Scientist: An arginine, long and positively charged, stands on a helix beside several small and nonpolar residues. That is our site on the target, a bacterial phosphoglycolate phosphatase.

The target sequence is: MIRNIIFDWSGTLVDDLPAVWNATNYVLAQAERAEMTLEQFRAEFCLPFTIFYDRHTPHVPLAQLESWFHSRFRQVQDSVRELPHARQFLQFCRDRNLRTFLLSTVHRDHFAVQLALTGFQPYLDKPYVNVWDKRKKIHEILTENHLEPTETLFVGDMQHDIETAKHGGIHSCAVLTGYNTLAQLRAADPDLIVEHLGELRELLERNGLELKPRPKPLVESNGPVVTVGGLIFDAQNRVLLVRTHKWSNLWGIPGGKVKLGETCEAALRRELKEETNLDIHHIQFVLAQDCINSKEFYREAHFVLLNYTCRGPLSPAVKLNDEAREFRWVALDQALAMDVNQPTRTLLLASADTHLVVSGNAPQP

The starting minibinder is: NDDDDDDELFEFLKRKAIEYLKRNKPGFELDDVIRLNKDEFVIIDKEGRFFYAQHKDGKELNLTYPER

Predicted structure:
């Protein structure tokens, strides 16, 4: 039974990535190095951050790098926001009388500002900040607070967090809301990977605060999970692709699970509205795909993917929710040249031939 | 100093908050105080606990920290 949770701050409870990226690019510029795009920065980011500096700015002393970073970070940190589900998870910890600790590399002064911005102080029993290497601190935290390792969970978004948990002999949960990619997190071999803190809360509620190894599909039926996905066409016959961390940062289509008592068409309309803000029409079924423990997906799962084509409004105004990081309207042949996940590639190929295959069989609105 | 009244108010409220914490939080020993703005500051003890203080022009000083 979990009784204690140790959190990372950045990428776990708060989204500070824009501010960190801005401050790091300032440091790179001052060190006469090329600035990074956000995607390059995500790929290069690592802890302890001295590894990043040794790689990219070895000619500048650490004290100078830190001075540049903190001077810019103070200017931009007002952009730091709580992550979705973080407040609800912290409230859940408080409601269940879980002890809560923070272990973070964040500078103490910046943490004080961000604490005021988020209002998270009532939820954090004891923060340990200004820590350069979390692995050196973990045993002190466990001893000082009398935390039983078998009852203690580390929740973080980076390989360093998982390494820290292992060094302390405690349980580990990786979240996909922060800095590291799914591939990086898998390489660290955490006890659990979840999309966000909302998923962790549901798991802990369902299991009476017990952790489980990577479970069977989330549905208690132990059957395959039925999902719907839509390849949305615009007025120029371009298709909408979205890029998600859940699918290894590959391009795919919007969609999600069919709920109990919901028709597949209702699920498709609901999911696409939630994920893209688009009202769709002219829904046509294309194919069903078996997706069994795909390595592209963030966890072990058995999906039956029901794939549809559909049309968006004449003047589509895509507004992504938290599930996708980016979207693109592309011509169908251009979509086939992109780094799409395997089920999406299959759907794109099938849709290129749809009028030859679909005549006489497809439902029409 | 243009901000002398604000600095005097801050020092007064800081002292009151520290006195309250000494009386009401077992093991409290002051480490640092970080002033965020005119209305807000953070008190840090030697155990690393953070105590968030907020007021409105010296009125309604409120301290926020975990109750356990």
């Amino acid at each position: 039974m979990i009784r204690n949770i140790i959190f990372d701050w950045s990428g776990t409870l708060v989204d500070d990535l824009p501010a960190v990226w801005n401050a790091t690019n300032y440091v790179l510029a001052q060190a006469e190095r090329a600035e990074m795009t956000l995607e390059q920065f995500r790929a290069e980011f690592c802890l302890p951050f001295t590894i990043f500096y040794d790689r990219h700015t070895p000619h500048v002393p650490l004290a100078q790098l830190e001075s540049w970073f903190h001077s810019r970070f103070r200017q931009v940190q007002d952009s730091v926001r709580e992550l979705p589900h973080a407040r609800q998870f912290l409230q859940f910890c408080r409601d269940r009388n879980l002890r809560t600790f923070l272990l973070s590399t964040v500078h103490r002064d910046h943490f004080a500002v961000q604490l005021a911005l988020t209002g998270f102080q009532p939820y954090l029993d004891k923060p340990y900040v200004n820590v350069w290497d979390k692995r050196k601190k973990i045993h002190e935290i466990l001893t000082e607070n009398h935390l039983e390792p078998t009852e203690t969970l580390f929740v973080g978004d980076m390989q360093h967090d998982i390494e820290t948990a292992k060094h302390g002999g405690i349980h580990s949960c990786a979240v996909l809301t922060g800095y590291n990619t799914l591939a990086q997190l898998r390489a660290a071999d955490p006890d659990l990977i979840v999309e966000h803190l909302g998923e962790l809360r549901e798991l802990l509620e369902r299991n009476g605060l017990e952790l489980k190894p990577r479970p069977k599909p989330l549905v208690e039926s132990n059957g395959p999970v039925v999902t719907v996905g839509g390849l949305i066409f615009d007025a120029q016959n371009r298709v909408l692709l979205v890029r998600t961390h859940k699918w290894s940062n590959l391009w795919g289509i919007p969609g999600g699970k069919v709920k109990l008592g919901e028709t597949c068409e209702a699920a498709l309309r609901r999911e696409l509205k939630e994920e893209t803000n688009l009202d769709i029409h002219h829904i046509q079924f294309v194919l069903a795909q078996d997706c069994i423990n795909s390595k592209e997906f963030y966890r072990e799962a058995h999906f039956v993917l029901l794939n549809y084509t559909c049309r968006g409004p004449l003047s589509p105004a895509v507004k992504l929710n938290d599930e996708a990081r980016e979207f693109r309207w592309v011509a169908l042949d251009q979509a086939l040249a992109m780094d799409v996940n395997q089920p999406t590639r299959t759907l794109l190929l099938a849709s290129a031939d749809t009028h030859l295959v679909v005549s006489g069989n497809a439902p029409q609105p | 100093n243009d901000d002398d009244d604000d600095d005097e108010l801050f020092e007064f409220l800081k002292r009151k908050a520290i006195e309250y914490l000494k009386r009401n939080k077992p093991g409290f020993e002051l480490d640092d105080v970080i002033r965020l703005n005119k209305d807000e500051f953070v008190i840090i003890d030697k155990e690393g606990r953070f105590f968030y203080a907020q007021h409105k022009d010296g009125k309604e000083l409120n301290l926020t920290y975990p109750e356990r």

Colleague: That arginine is Arg108, and the binder lays its strands across the helix. Residues we number above 68 are the target's, and the rest are the binder's. Every structure and outcome here is computed, with no assay behind it. Each step is compared with the incumbent, the best design so far.

Scientist: Take Leu36→Val/Tyr52→Val. Leu36, on the first strand, rests on Ala112 and Val113, and Tyr52, on the third, rests on Ala116 and Gln121. True or false: the pair weakens predicted binding.

Colleague: False, it is predicted to be far stronger, and this becomes the incumbent. Val36 meets Val113 and Ala116, while Val52 adds Leu115 to the tyrosine's partners. Compact valines suit strands and may let the sheet sit closer, though neither can take the credit alone.

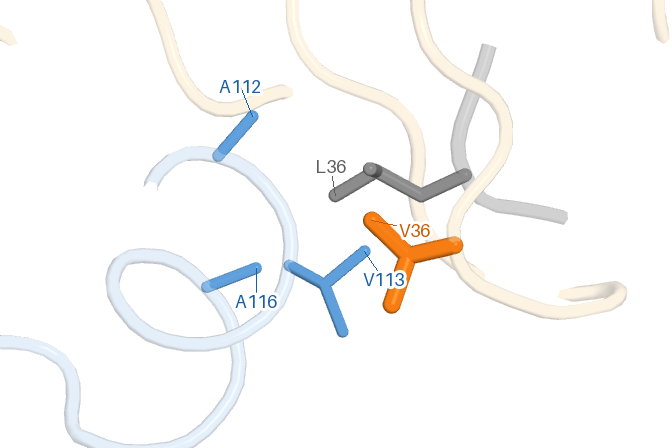
Leu36→Val beside the target's Ala112, Val113 and Ala116, with the old side chain gray, the new one orange and target residues blue. Throughout, dashed lines are the polar contacts of just the one model drawn; the discussion ignores those that don't recur across predictions.

Scientist: Glu47, in a loop, makes a backbone hydrogen bond to Lys126. Briefly, Glu47→Asp and predicted binding?

Colleague: Little effect, so the incumbent stays. Asp47 keeps that bond, which presumably depends little on side-chain length.

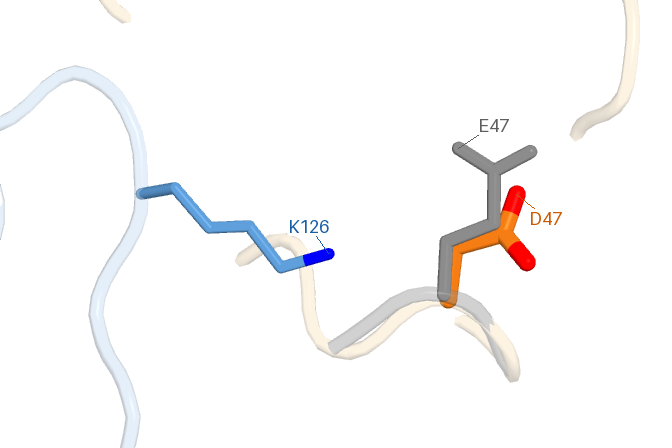
Glu47→Asp beside the target's Lys126.

Scientist: Now Ile34→Gly/Glu40→Leu/Val52→Thr/Pro66→Met. Ile34 lies against Asp109 and Ala112, Glu40 grazes Ala116 and Leu117, Val52 covers Leu115, Ala116 and Gln121, and Pro66 touches Gln121 and Asp125. Is modelled binding up, down or flat?

Colleague: Far down, with no reliable placement of the binder. Glycine removes a packing side chain and threonine brings a hydroxyl to a largely nonpolar patch. Either could hurt, but the causes can't be separated.

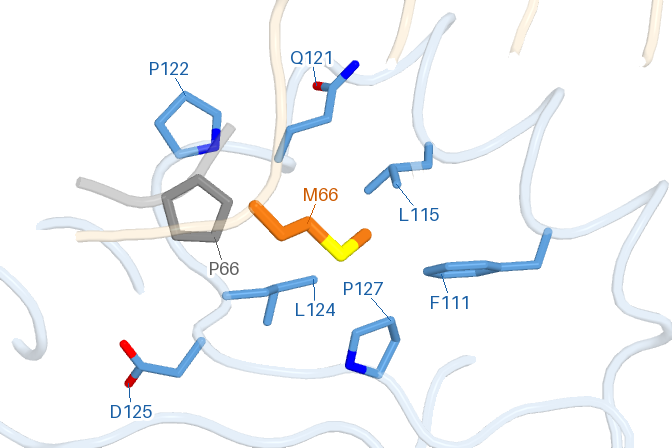
Pro66→Met with target residues including Gln121, Pro122 and Asp125.

Scientist: Pro66 sits in the tail loop, against Gln121 and Asp125. Is predicted binding preserved with Pro66→Arg alone?

Colleague: No, it's reduced. Arg66 forms a salt bridge with Asp125, hydrogen bonds with Gln121 and Pro122, and packs against Leu124, but it also approaches the like-charged Arg94. That repulsion, or losing proline's rigidity, may outweigh the gains.

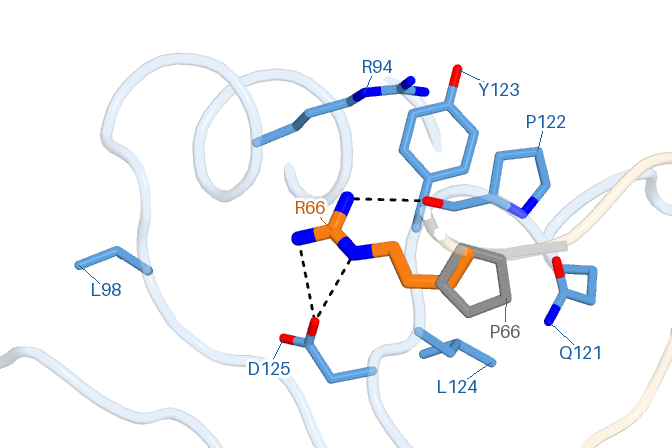
Pro66→Arg near the target's Arg94, Gln121, Pro122, Leu124 and Asp125.

Scientist: Ile34 covers Asp109 and Ala112 from the first strand, while Gln54, on the third, only brushes Ala116. Does Ile34→Ala/Gln54→Ile give better predicted affinity than the incumbent?

Colleague: No, far poorer. Ala34 hardly reaches Ala112, Ile54 finds no lasting partner, and Arg68 loses its salt bridge with Asp125. Alanine probably leaves a gap over the helix, although Ile54 may contribute.

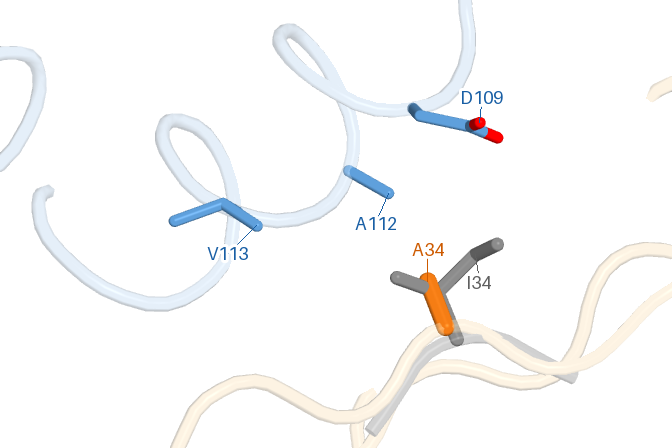
Ile34→Ala opposite the target's Asp109, Ala112 and Val113.

Scientist: Then Ile34→Val/Tyr65→Phe, at that same position and at a tail residue with a backbone hydrogen bond to Gln121. True or false: predicted binding weakens.

Colleague: False, it barely shifts, and the incumbent stands. Val34 still meets Asp109 and Ala112, and Phe65 keeps the backbone bond. A branched side chain seems sufficient at 34, where glycine and alanine may be too small.

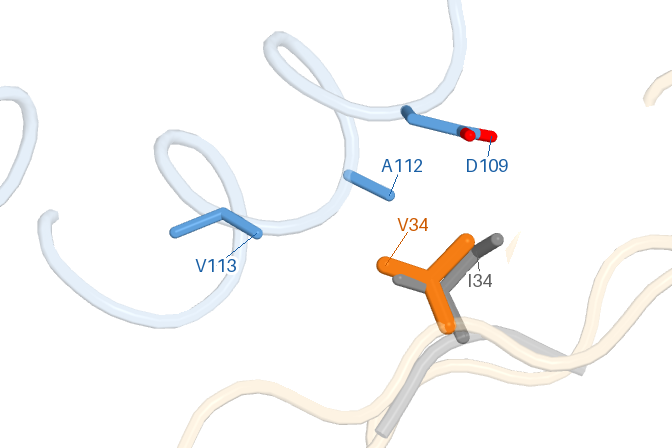
Ile34→Val opposite the target's Asp109, Ala112 and Val113.

Scientist: Ile44, on the second strand, leans on Arg108. What does Ile44→Tyr do to predicted binding?

Colleague: Impairs it. Tyr44 still lies against Arg108, so the contacts don't explain the drop. The ring may simply fit less well.

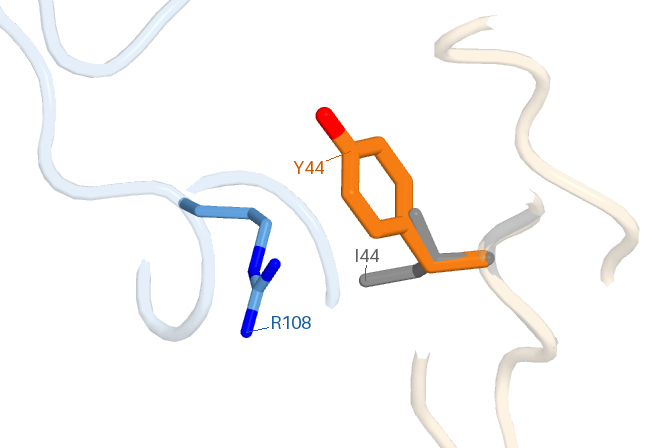
Ile44→Tyr beside the target's Arg108.

Scientist: On the same strand, Val42 sits on Ala112. Up, down or flat for computed binding after Val42→Trp?

Colleague: Sharply down, and the model cannot settle on a complex. Facing an alanine, the sheet probably lies close to the helix, leaving no room for tryptophan.

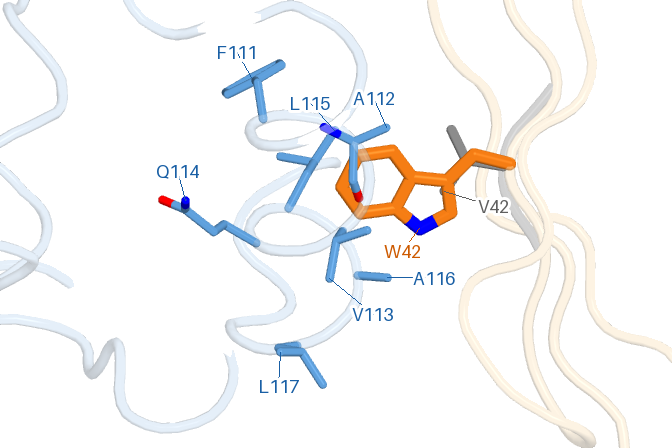
Val42→Trp laid onto the earlier design's pose, near the target's Phe111, Ala112, Leu115 and Ala116.

Scientist: Glu40, also on that strand, just skims Ala116 and Leu117. Does predicted binding survive Glu40→Gln?

Colleague: It survives and improves, giving a new incumbent. Gln40 packs against Ala116 and hydrogen bonds to its backbone. The likely reason is that an amide can donate a hydrogen to a backbone carbonyl, which a charged carboxylate cannot.

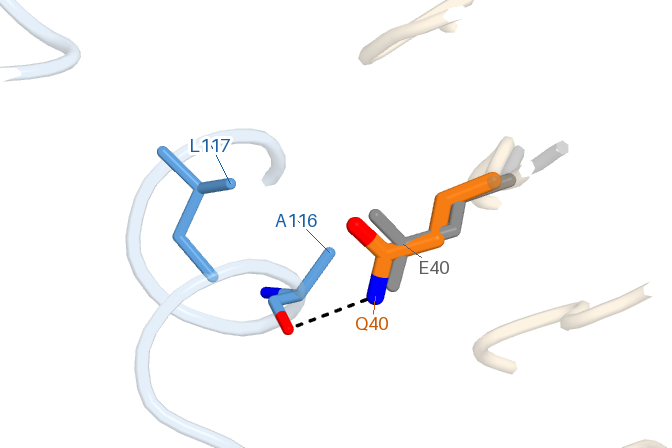
Glu40→Gln beside the target's Ala116 and Leu117.

Scientist: Consider Pro26→Asp/Gln40→Glu/Phe50→Tyr/Tyr65→Phe. Pro26 is a loop residue with no regular target contact, and Gln40 bonds to Ala116. Phe50, on the third strand, nestles among Arg108, Phe111, Ala112, Leu115 and Pro127, and like Tyr65 makes a backbone bond to Gln121. Is predicted affinity better than the incumbent's?

Colleague: No, much poorer. Glu40 gives up the Ala116 bond, while Tyr50 and Phe65 keep their contacts and Asp26 gains none. Undoing the glutamine probably explains part of it. A buried hydroxyl at 50 or an altered loop at 26 could add to the cost.

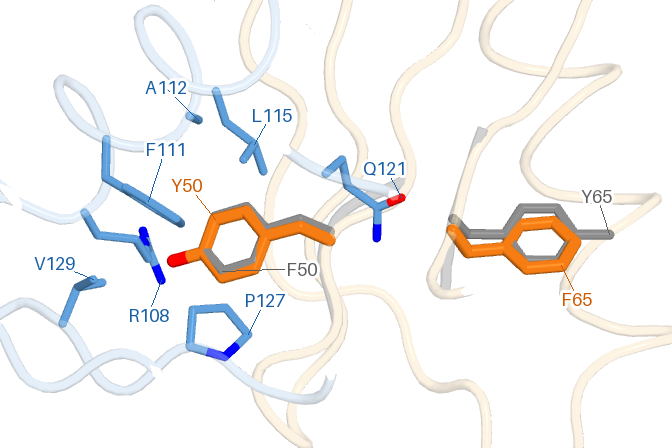
Phe50→Tyr and Tyr65→Phe with target residues including Phe111, Leu115, Gln121 and Pro127.

Scientist: Next is Asp31→Glu/Arg49→Asp/Phe51→Tyr/Asn62→Asp. Asp31, on the first strand, forms a salt bridge with Arg108. The others, on the third and fourth strands, have no steady hold on the target. True or false: the modelled binder gets weaker.

Colleague: False, it is predicted to be stronger, and all these substitutions enter the incumbent. Asp49 forms a salt bridge with Lys126, Glu47 regains its backbone bond there, and Phe50 reaches Val129. Glu31 now only grazes Arg108, and Tyr51 and Asp62 stay off the interface. Reversing the charge near Lys126 is a plausible cause, but it isn't isolated.

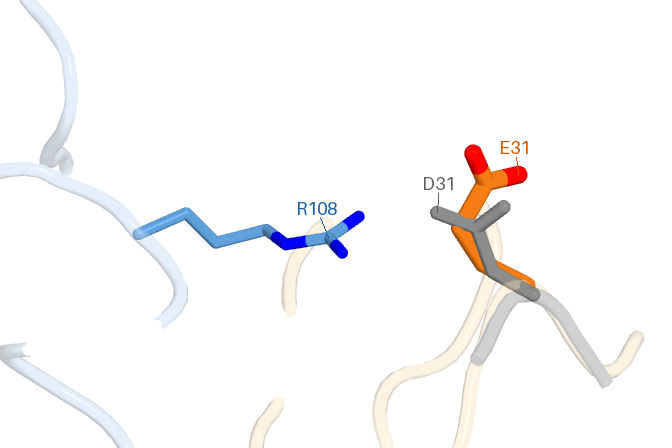
Asp31→Glu beside the target's Arg108.

Scientist: Phe50 now spans Arg108, Phe111, Ala112, Leu115, Pro127 and Val129. In brief, Phe50→Ile and predicted binding?

Colleague: Impairs it severely. Ile50 keeps Phe111, Ala112, Leu115 and the Gln121 backbone bond, but misses Arg108, Pro127 and Val129. Asp32 loses Arg108 and Ile34 loses Ala112, and a restored salt bridge from Glu31 to Arg108 doesn't compensate. The broad ring apparently fills this pocket and helps seat its neighbours.

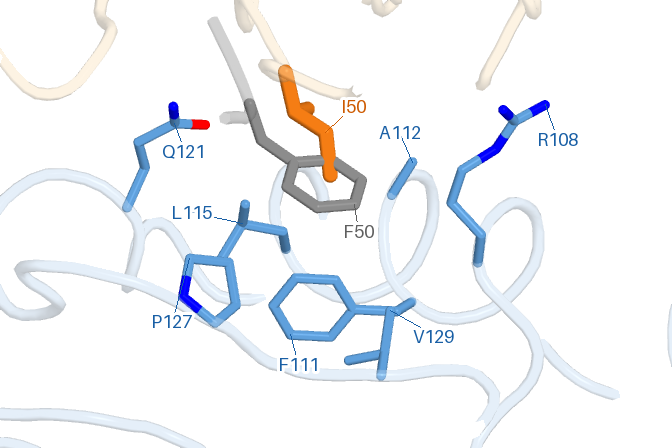
Phe50→Ile among the target's Arg108, Phe111, Ala112, Leu115, Pro127 and Val129.

Scientist: What about Gln40→Asp/Asp49→Arg/Tyr65→Phe/Pro66→Asp? The old residues engage Ala116, Lys126, Gln121 and Asp125, respectively. Is predicted binding up, down or flat?

Colleague: Well down. Asp40 lets go of the target, Arg49 loses the Lys126 salt bridge, and Val36 slips off Leu117. Phe65 and Asp66 make backbone bonds to Gln121, but Asp66 lies near the like-charged Asp125. Lost polar bonds and repulsion probably outweigh new contacts from Gln54 to Ala116 and Thr64 to Pro122.

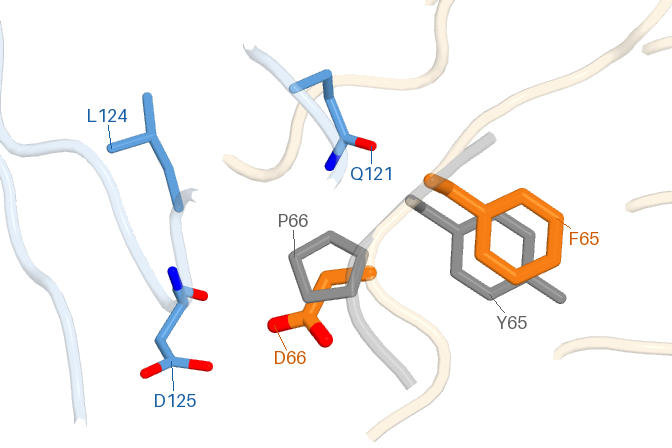
Pro66→Asp and Tyr65→Phe near the target's Gln121, Leu124 and Asp125.

Scientist: Take Asp32→Trp/Gly48→Gln/Phe50→Val/Val52→Phe. Asp32 pairs with Arg108, Gly48 brushes Lys126 and Pro127, Phe50 fills its pocket, and Val52 covers Leu115, Ala116 and Gln121. Is modelled binding preserved?

Colleague: No, it's greatly reduced, and no trustworthy arrangement emerges. Removing a salt bridge, underfilling the pocket and restoring bulk at 52 could each contribute.

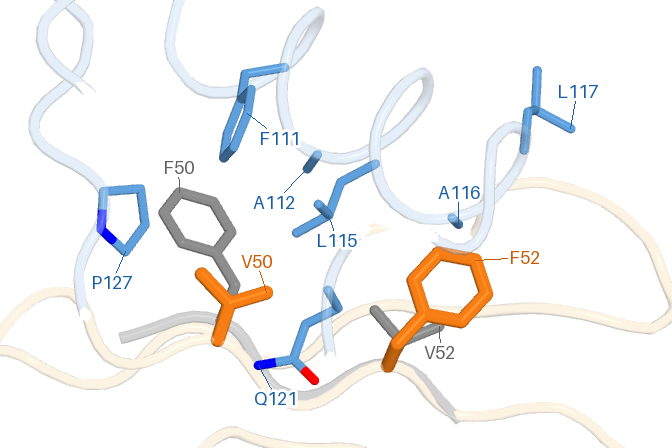
Phe50→Val and Val52→Phe laid onto the earlier design's pose, near the target's Phe111, Leu115, Ala116 and Gln121.

Scientist: Phe50→Met/Arg68→Met changes the pocket residue and the binder's last residue, which forms a salt bridge with Asp125 near the like-charged Arg99. Does it beat the incumbent's predicted affinity?

Colleague: No, it falls far short, and the binder's position is uncertain. Flexible methionine may be a poor stand-in for a flat ring, and it cannot form a salt bridge. Their shares of the loss are unknown.

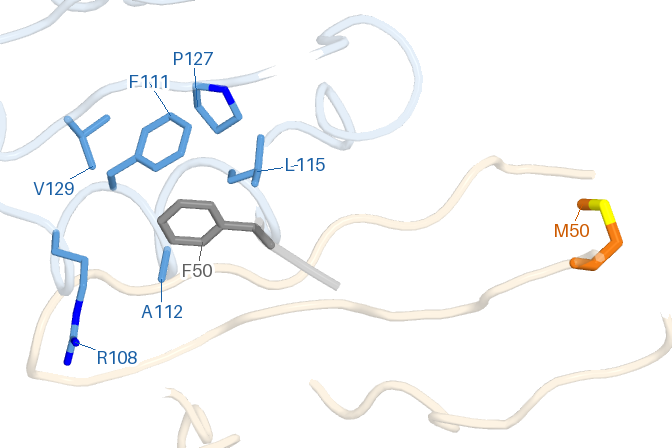
Phe50→Met laid onto the earlier design's pose, among the target's Arg108, Phe111, Leu115, Pro127 and Val129.

Scientist: Now Ile44→Leu/Glu47→Leu/Val52→Thr/Arg68→Glu. Ile44 leans on Arg108, Glu47 has its backbone bond to Lys126, Val52 covers the patch around Leu115, and Arg68 pairs with Asp125. True or false: predicted binding weakens.

Colleague: True, and greatly, with no dependable model of the complex. Glu68 could repel Asp125, and threonine again adds polarity at 52, but no single substitution can be blamed.

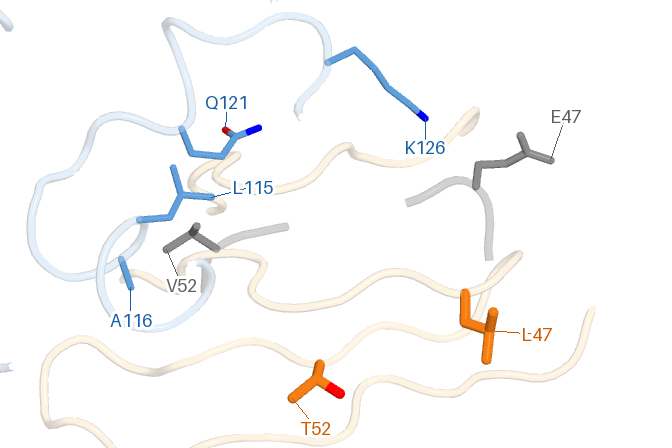
Glu47→Leu and Val52→Thr laid onto the earlier design's pose, near the target's Leu115, Ala116, Gln121 and Lys126.

Scientist: Which design comes out best?

Colleague: The one carrying Asp31→Glu/Leu36→Val/Glu40→Gln/Arg49→Asp/Phe51→Tyr/Tyr52→Val/Asn62→Asp. It is predicted to bind far better than the starting design, through a confidently modelled interface.

Its sequence is: NDDDDDDELFEFLKRKAIEYLKRNKPGFELEDVIRVNKDQFVIIDKEGDFYVAQHKDGKELDLTYPER

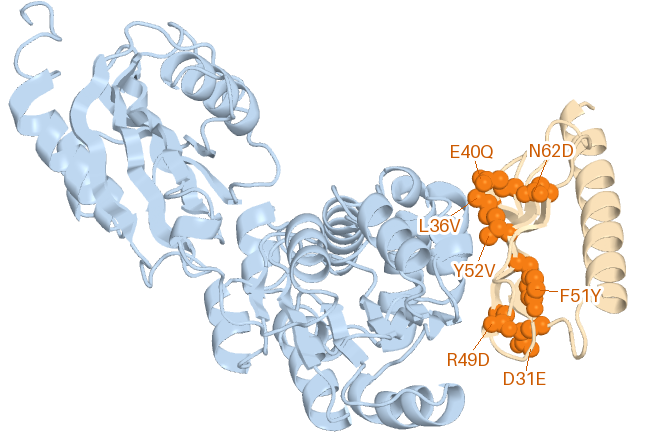
The whole final complex, with the target pale blue, the binder pale orange and side chains that differ from the start as orange spheres.

Scientist: So what does this target want from a binder?

Colleague: The predictions favor a sheet of compact, branched side chains over the target's helix: isoleucine or valine at 34, valines at 36, 42 and 52, and isoleucine at 44. Phenylalanine at 50 fills the pocket by Phe111, Leu115 and Pro127. Around that core, they favor a hydrogen-bond donor at 40 for the Ala116 backbone, and proline at 66. The best design also pairs Asp32 with Arg108, Asp49 with Lys126 and Arg68 with Asp125, though no step tests those pairs singly.

The predictions argue against large rings at 42 or 44, losing the ring at 50, an acid at 40 and arginine at 66. On the weaker evidence of combined substitutions, they also discourage tiny residues at 34, threonine or a ring at 52, and acids facing Asp125.